User: The target is a bacterial secretion system C-terminal sorting domain-containing protein: MADAKDNNVFNNFELYQNYPNPFNPTTTVRFFMKEEGNVKLEVYNMLGEKLLDLLDERMSEGNHEVLVDAGNLASGVYIYRLNVNNTFAIAKTMTLLK

The starting design is an 83-residue minibinder: DSSESEKRILRAARFLLEIAKEAGENGDIDEFQELIELFIELSSKLPKEERAPVKRAFAEAMRSNPDDREAGAKAFEKLMRAQ

The two are predicted to dock like this:
Amino acid sequence: MADAKDNNVFNNFELYQNYPNPFNPTTTVRFFMKEEGNVKLEVYNMLGEKLLDLLDERMSEGNHEVLVDAGNLASGVYIYRLNVNNTFAIAKTMTLLK
Amino acid sequence: DSSESEKRILRAARFLLEIAKEAGENGDIDEFQELIELFIELSSKLPKEERAPVKRAFAEAMRSNPDDREAGAKAFEKLMRAQ
Repeated sequence: MADAKDNNVFNNFELYQNYPNPFNPTTTVRFFMKEEGNVKLEVYNMLGEKLLDLLDERMSEGNHEVLVDAGNLASGVYIYRLNVNNTFAIAKTMTLLK
Repeated sequence: DSSESEKRILRAARFLLEIAKEAGENGDIDEFQELIELFIELSSKLPKEERAPVKRAFAEAMRSNPDDREAGAKAFEKLMRAQ
């Protein structure tokens, strides 16, 4: 039985929790693409202001990693958001502790 | 601590609700719960008069995702208790 590969729990795209978290001042964001698509990966503060554009390009299927350098940001909670094809969005929080 | 601070809190609360709605729509329940808790914490810093728009937006978001309705009701009660 290959029940571990049951796609009931998988979306076409997944955004993983950053590691390390909390972080100082760099962390890695990973995400999964079931199929190629146009990807935007952005970092926002808690007010919804965009602070970083990490990706804005077409990405192949598979797992991807992006290094985030928040050296110019103050300690706090931030949000990173994956948008694929302007139709699918996922976001997670990350904590910067300088 | 001025009306400028209240505007920032309201903006943050609305943004957190938007992101929580996305998490709920994607079935990311753990992230939804975390974002709702942050939303409640920030919203509780608003004067009661400023909470009506946030309460309305919250109710509308829960209507569009019925699986999150019970979590939303608990979050709403928590917001009212924190006054």

Where do they meet?

Model: Two binder helices lie across the target's strands and loops. Helix 1 covers target Tyr44, Leu47, Ile79 and Arg81, while helix 2 reaches target Lys92 and Thr93. All structures and binding changes here are computed, not measured.

User: Would Arg11→Phe in the binder count as affinity-maturing?

Model: No, it sharply erodes predicted affinity. Arg11, on helix 1, only grazes target Leu47, and the variant has no reliable pose, so contacts leave the loss unexplained.

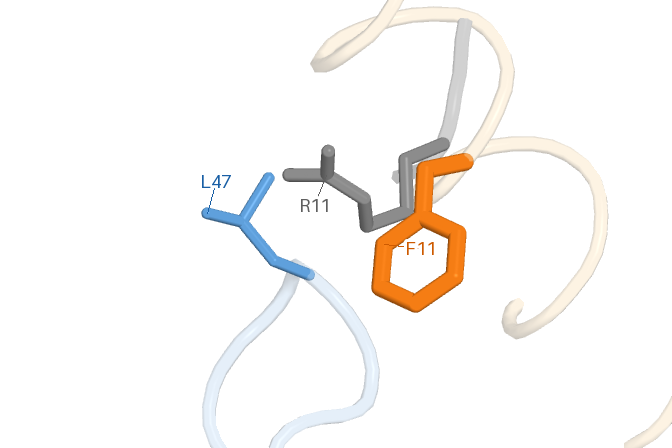
Arg11→Phe overlaid on the earlier pose near target Leu47, with the old side chain gray, the new orange and target residues blue. Only one of the repeated predictions is pictured each time, with dashes for its possible hydrogen bonds; the text goes by what most predictions agree on, which may be fewer bonds.

User: Is Leu16→Gly an improvement or a regression?

Model: A predicted regression. Leu16 brushes target Met46 and Ile79, and with glycine the binder's placement is uncertain. Removing this side chain may loosen helix 1.

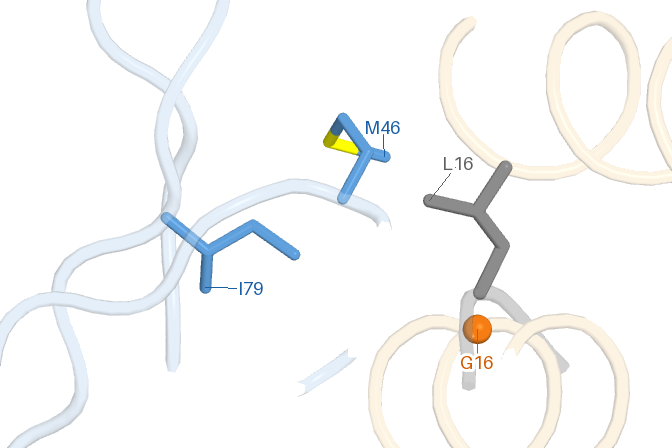
Leu16→Gly beside target Met46 and Ile79.

User: With Arg8→Ser + Arg11→Pro + Glu18→Leu, would the binder hold on more firmly?

Model: No, less firmly, as modelled. Arg8 originally rests against target Leu47, while Glu18 skims target Arg81. No dependable pose emerges. Proline may disrupt helix 1, but the swaps cannot be judged separately.

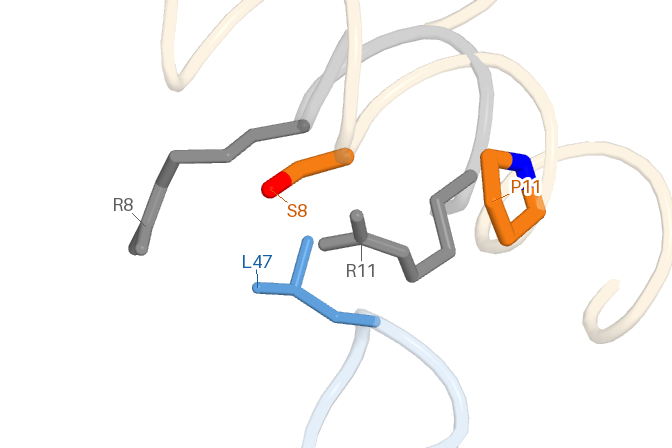
Arg8→Ser + Arg11→Pro beside target Leu47.

User: Does Arg8→Tyr + Leu16→Val + Glu31→Arg mature affinity?

Model: No, predicted affinity falls steeply. Glu31, on helix 2, lies against target Lys92 and hydrogen-bonds to the target's Thr93 backbone. Arginine might repel that lysine, though the pose is unresolved and the other swaps may contribute.

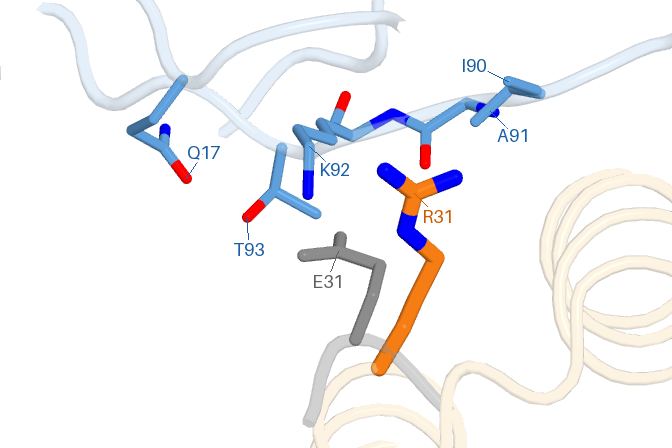
Glu31→Arg overlaid on the earlier pose near target Lys92 and Thr93.

User: Is Phe15→Met + Leu16→Met + Glu22→Ser a step forward or back?

Model: A large predicted step back. Phe15 nestles against target Tyr44, Leu47, Gly48 and Ile79, and Glu22 forms a salt bridge with target Arg81. Losing both ring and charge may be why no convincing pose appears.

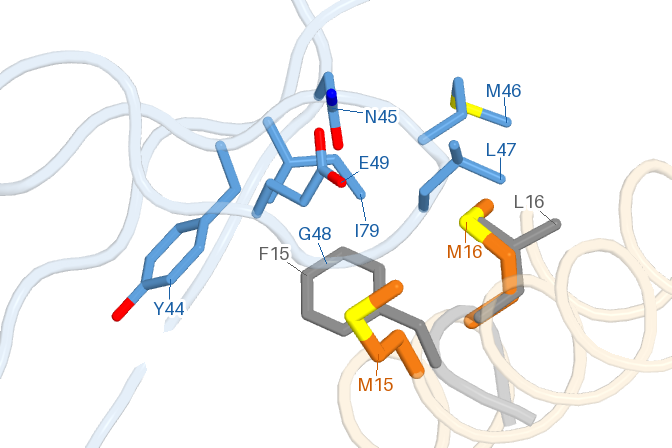
Phe15→Met + Leu16→Met overlaid on the earlier pose near target Tyr44, Met46 and Ile79.

User: Would Leu16→Val + Ile19→Asp + Glu31→Trp tighten the hold?

Model: No, the expected hold is far weaker. Ile19, on helix 1, contacts target Ile79, Arg81 and Ala91, where burying aspartate would probably be costly. With three swaps and no trustworthy pose, the cause stays open.

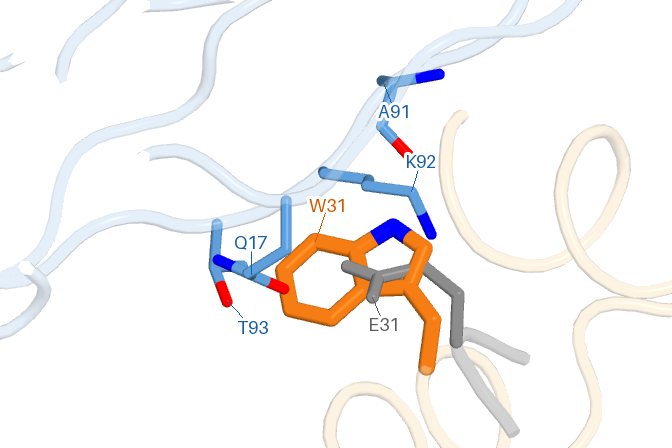
Glu31→Trp overlaid on the earlier pose near target Ala91, Lys92 and Thr93.

User: Is Glu22→Gln affinity-maturing?

Model: No, it erodes computed affinity. The pose is uncertain, but glutamine keeps glutamate's size without its charge, suggesting that the salt bridge to target Arg81 matters.

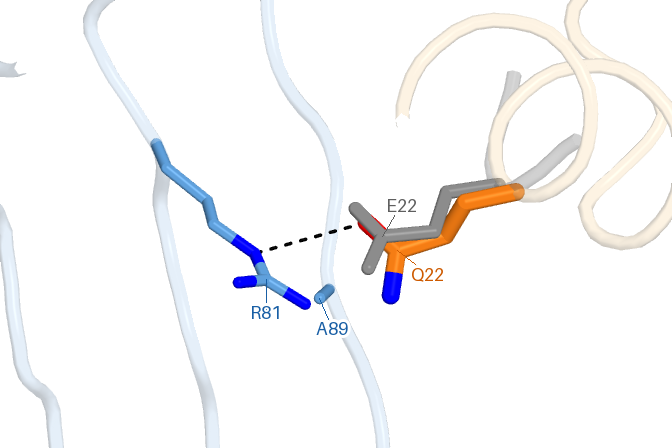
Glu22→Gln beside target Arg81 and Ala89.

User: Is Ala12→Gly an improvement or a regression?

Model: A large predicted improvement, and it becomes the working design. Ala12, on helix 1, presses against target Leu47, whereas glycine only grazes that residue and neighboring Met46. Binder Arg8 gains a salt bridge to target Glu49, and binder Leu42 now meets target Leu47. Removing the methyl group may let this target loop settle between the helices.

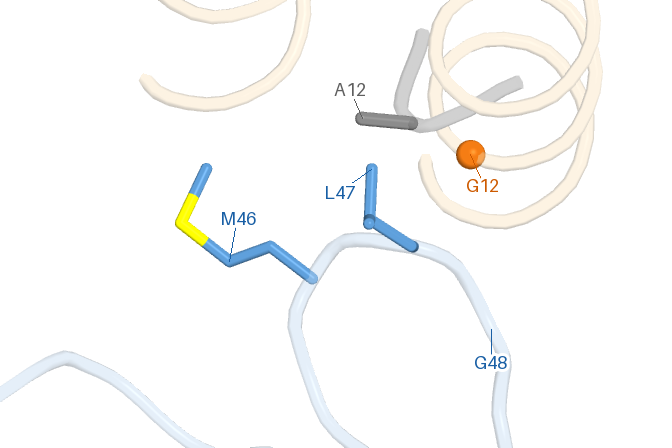
Ala12→Gly beside target Met46, Leu47 and Gly48.

User: Would adding Glu31→Gln make it hold more firmly?

Model: No, about as firmly, by prediction, so Glu31 stays. Glutamine trades the backbone hydrogen bond for light contact with target Gln17, Ala91, Lys92 and Thr93, suggesting that bond is dispensable.

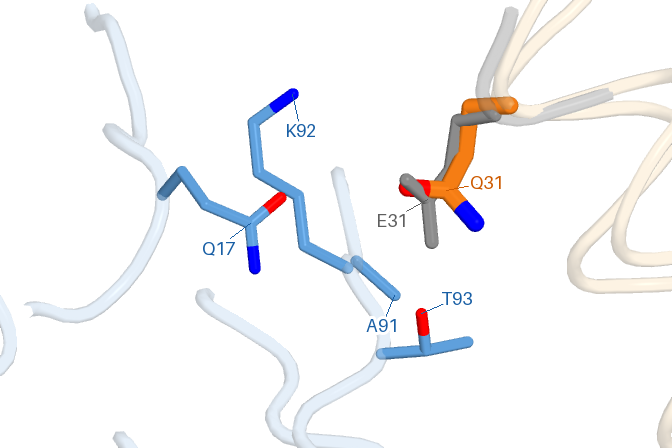
Glu31→Gln beside target Gln17, Ala91, Lys92 and Thr93.

User: Does Leu16→Trp mature affinity?

Model: No, predicted affinity drops sharply. Tryptophan engages target Met46 and Ile79 more fully and hydrogen-bonds to that methionine's backbone, but binder Glu31 loses its bond to target Thr93. The bulky ring may shift the fit.

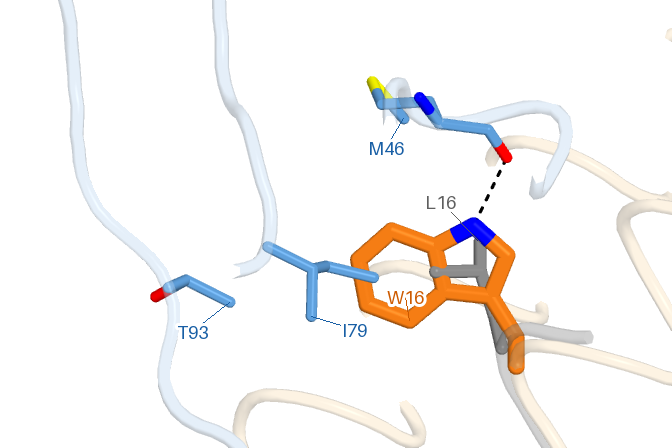
Leu16→Trp with target Met46, Ile79 and Thr93.

User: Is Leu42→Phe a gain or a loss against the working design?

Model: A large computed loss. On helix 2, phenylalanine keeps leucine's contact with target Leu47 and adds target Met46, possibly crowding the loop.

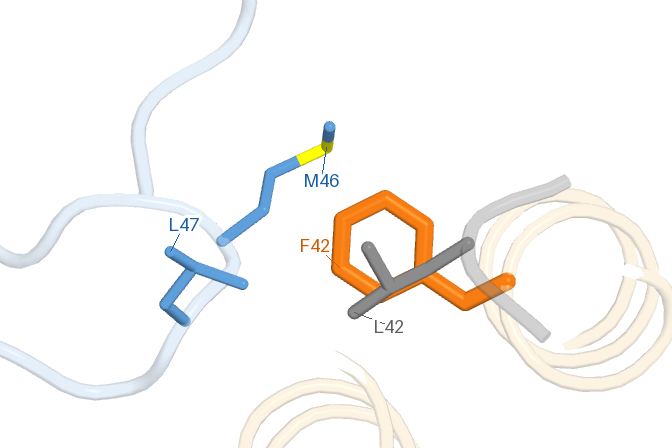
Leu42→Phe beside target Met46 and Leu47.

User: Would Arg11→Ala + Glu18→Ser + Leu38→Ile give a firmer grip?

Model: No, a weaker one is predicted. In the working design, Glu18 forms a salt bridge with target Arg81, while serine makes no lasting contact. Position 11 still grazes target Leu47, and position 38, on helix 2, still meets target Met46. The lost bridge is a plausible cause, though not isolated.

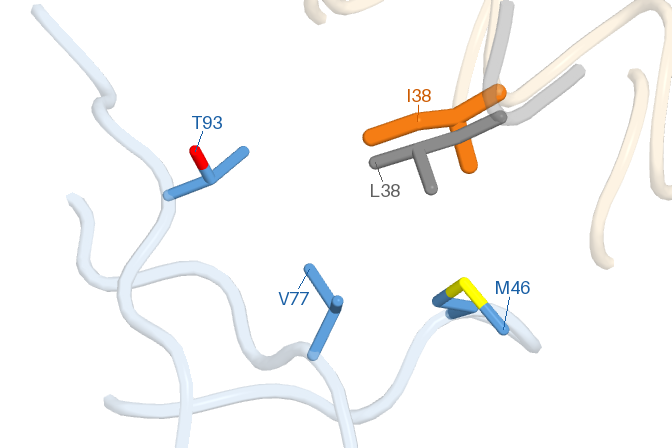
Leu38→Ile with target Met46, Val77 and Thr93.

User: Would Gly12→Tyr + Phe15→Ile + Glu18→Tyr count as affinity-maturing?

Model: No, it severely erodes modelled affinity. No reliable pose results. The swaps add bulk beside target Leu47, remove the ring against target Tyr44 and take away a charge partner for target Arg81; any could contribute.

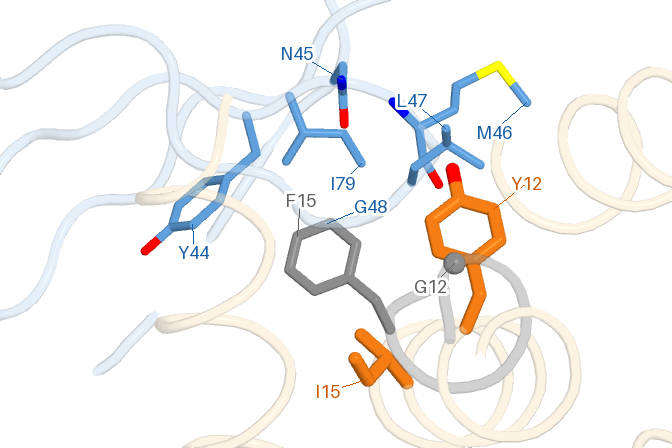
Gly12→Tyr + Phe15→Ile overlaid on the earlier pose near target Tyr44, Leu47 and Ile79.

User: Is Phe15→Met alone an improvement or a regression?

Model: A large predicted regression, with no settled pose. Flexible methionine apparently cannot replace the flat ring lying against target Tyr44, Gly48 and Ile79, despite also being hydrophobic.

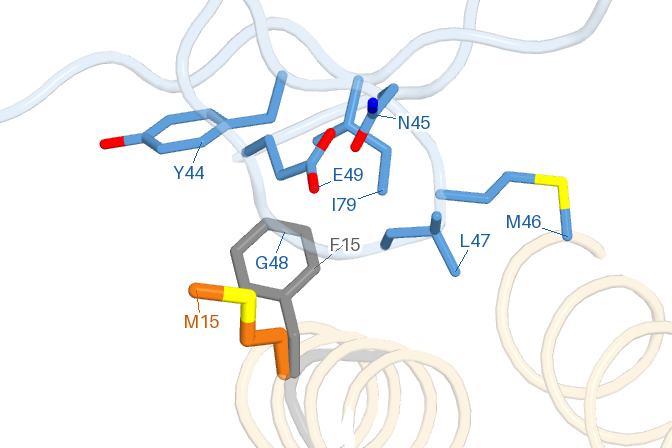
Phe15→Met overlaid on the earlier pose near target Tyr44, Gly48 and Ile79.

User: With Arg8→Lys, would the binder hold more firmly?

Model: No, the expected hold is about the same, and Arg8 stays. Lysine keeps the positive charge but only brushes target Leu47 and Glu49, so arginine's salt bridge seems inessential.

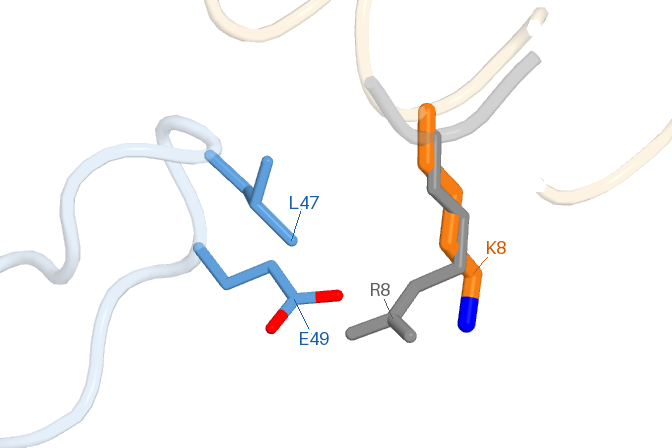
Arg8→Lys beside target Leu47 and Glu49.

User: Does Leu16→Phe mature affinity?

Model: No, computed affinity falls steeply. Like tryptophan, phenylalanine presses against target Met46 and Ile79, which leucine merely skims. There may be too little room for a ring.

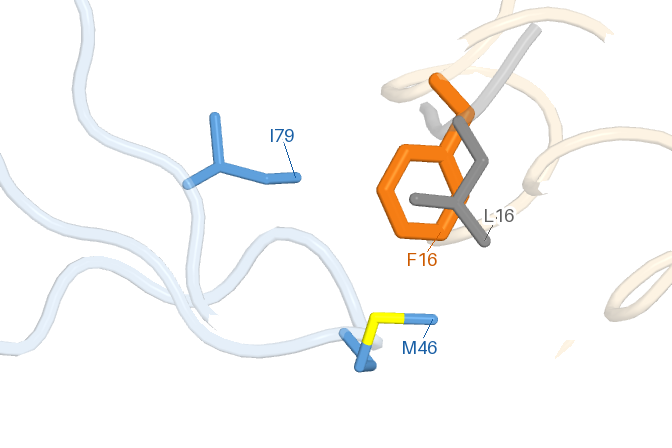
Leu16→Phe beside target Met46 and Ile79.

User: Is Ile9→Leu + Leu16→Glu + Leu42→Phe a step forward or back?

Model: A large predicted step back. Position 9, on helix 1, still grazes target Leu47, and position 42 still rests on it. Glu16 puts a charge against the target's hydrophobic Met46, which may hurt, but Leu42→Phe already fares badly alone.

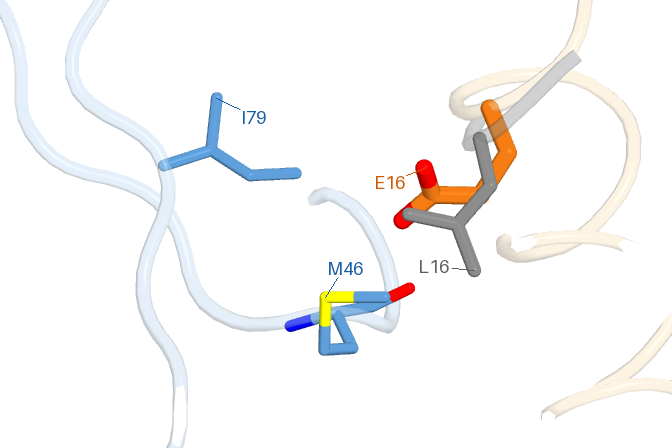
Leu16→Glu beside target Met46 and Ile79.

User: With Ile19→Leu + Glu31→Asp + Leu35→Phe, would the binder hold more firmly?

Model: Yes, more firmly, as predicted, and this becomes the working design. Leu19 retains the contacts with target Ile79, Arg81 and Ala91. Asp31 trades the bond to target Thr93 for a salt bridge with target Lys92. On helix 2, Phe35 covers target Ala91, Lys92 and Thr93, where leucine only brushes the threonine. Both charge pairing and broader packing may help, but no swap is isolated.

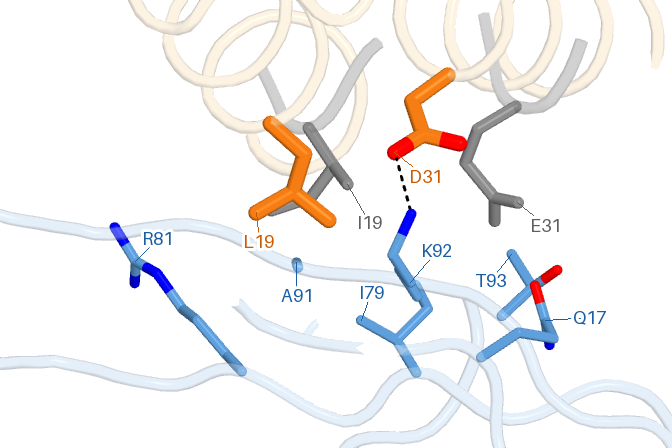
Ile19→Leu + Glu31→Asp with target Ile79, Arg81, Ala91 and Lys92.

User: Which design is best overall?

Model: The one carrying Ala12→Gly + Ile19→Leu + Glu31→Asp + Leu35→Phe: DSSESEKRILRGARFLLELAKEAGENGDIDDFQEFIELFIELSSKLPKEERAPVKRAFAEAMRSNPDDREAGAKAFEKLMRAQ

It is predicted to bind far better than the start, with a confidently modelled interface.

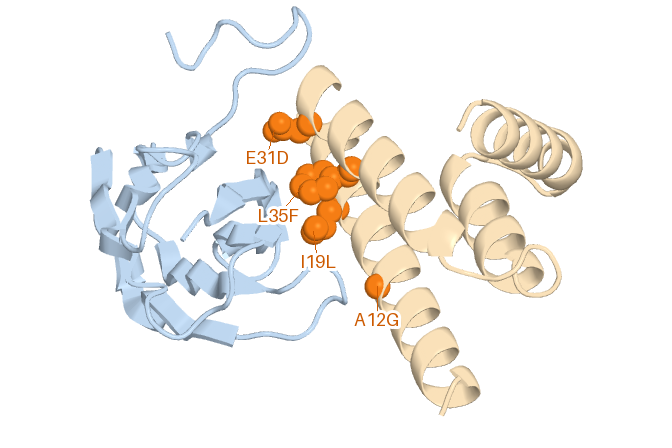
The final complex, with the target pale blue, the binder pale orange and changed side chains as orange spheres.

User: What does this target want from a binder?

Model: The predictions favor a close, uncrowded fit around the target's Met46 and Leu47 loop: glycine at binder position 12, phenylalanine at 15, and leucines at 16 and 42. Along the strands, they favor an aliphatic residue at binder position 19 and glutamate at 22, probably also 18, facing target Arg81. Binder Asp31 and Phe35, near target Lys92, are favored as a set with Leu19. Binder Asn26 and Glu34 hydrogen-bond to target Ala89 and Thr93 respectively, but are untested.

The predictions disfavor rings at binder positions 11, 16 and 42, glycine at 16, and losing Phe15's ring or Glu22's charge. Around the loop, leaving room appears to count for more than adding contacts.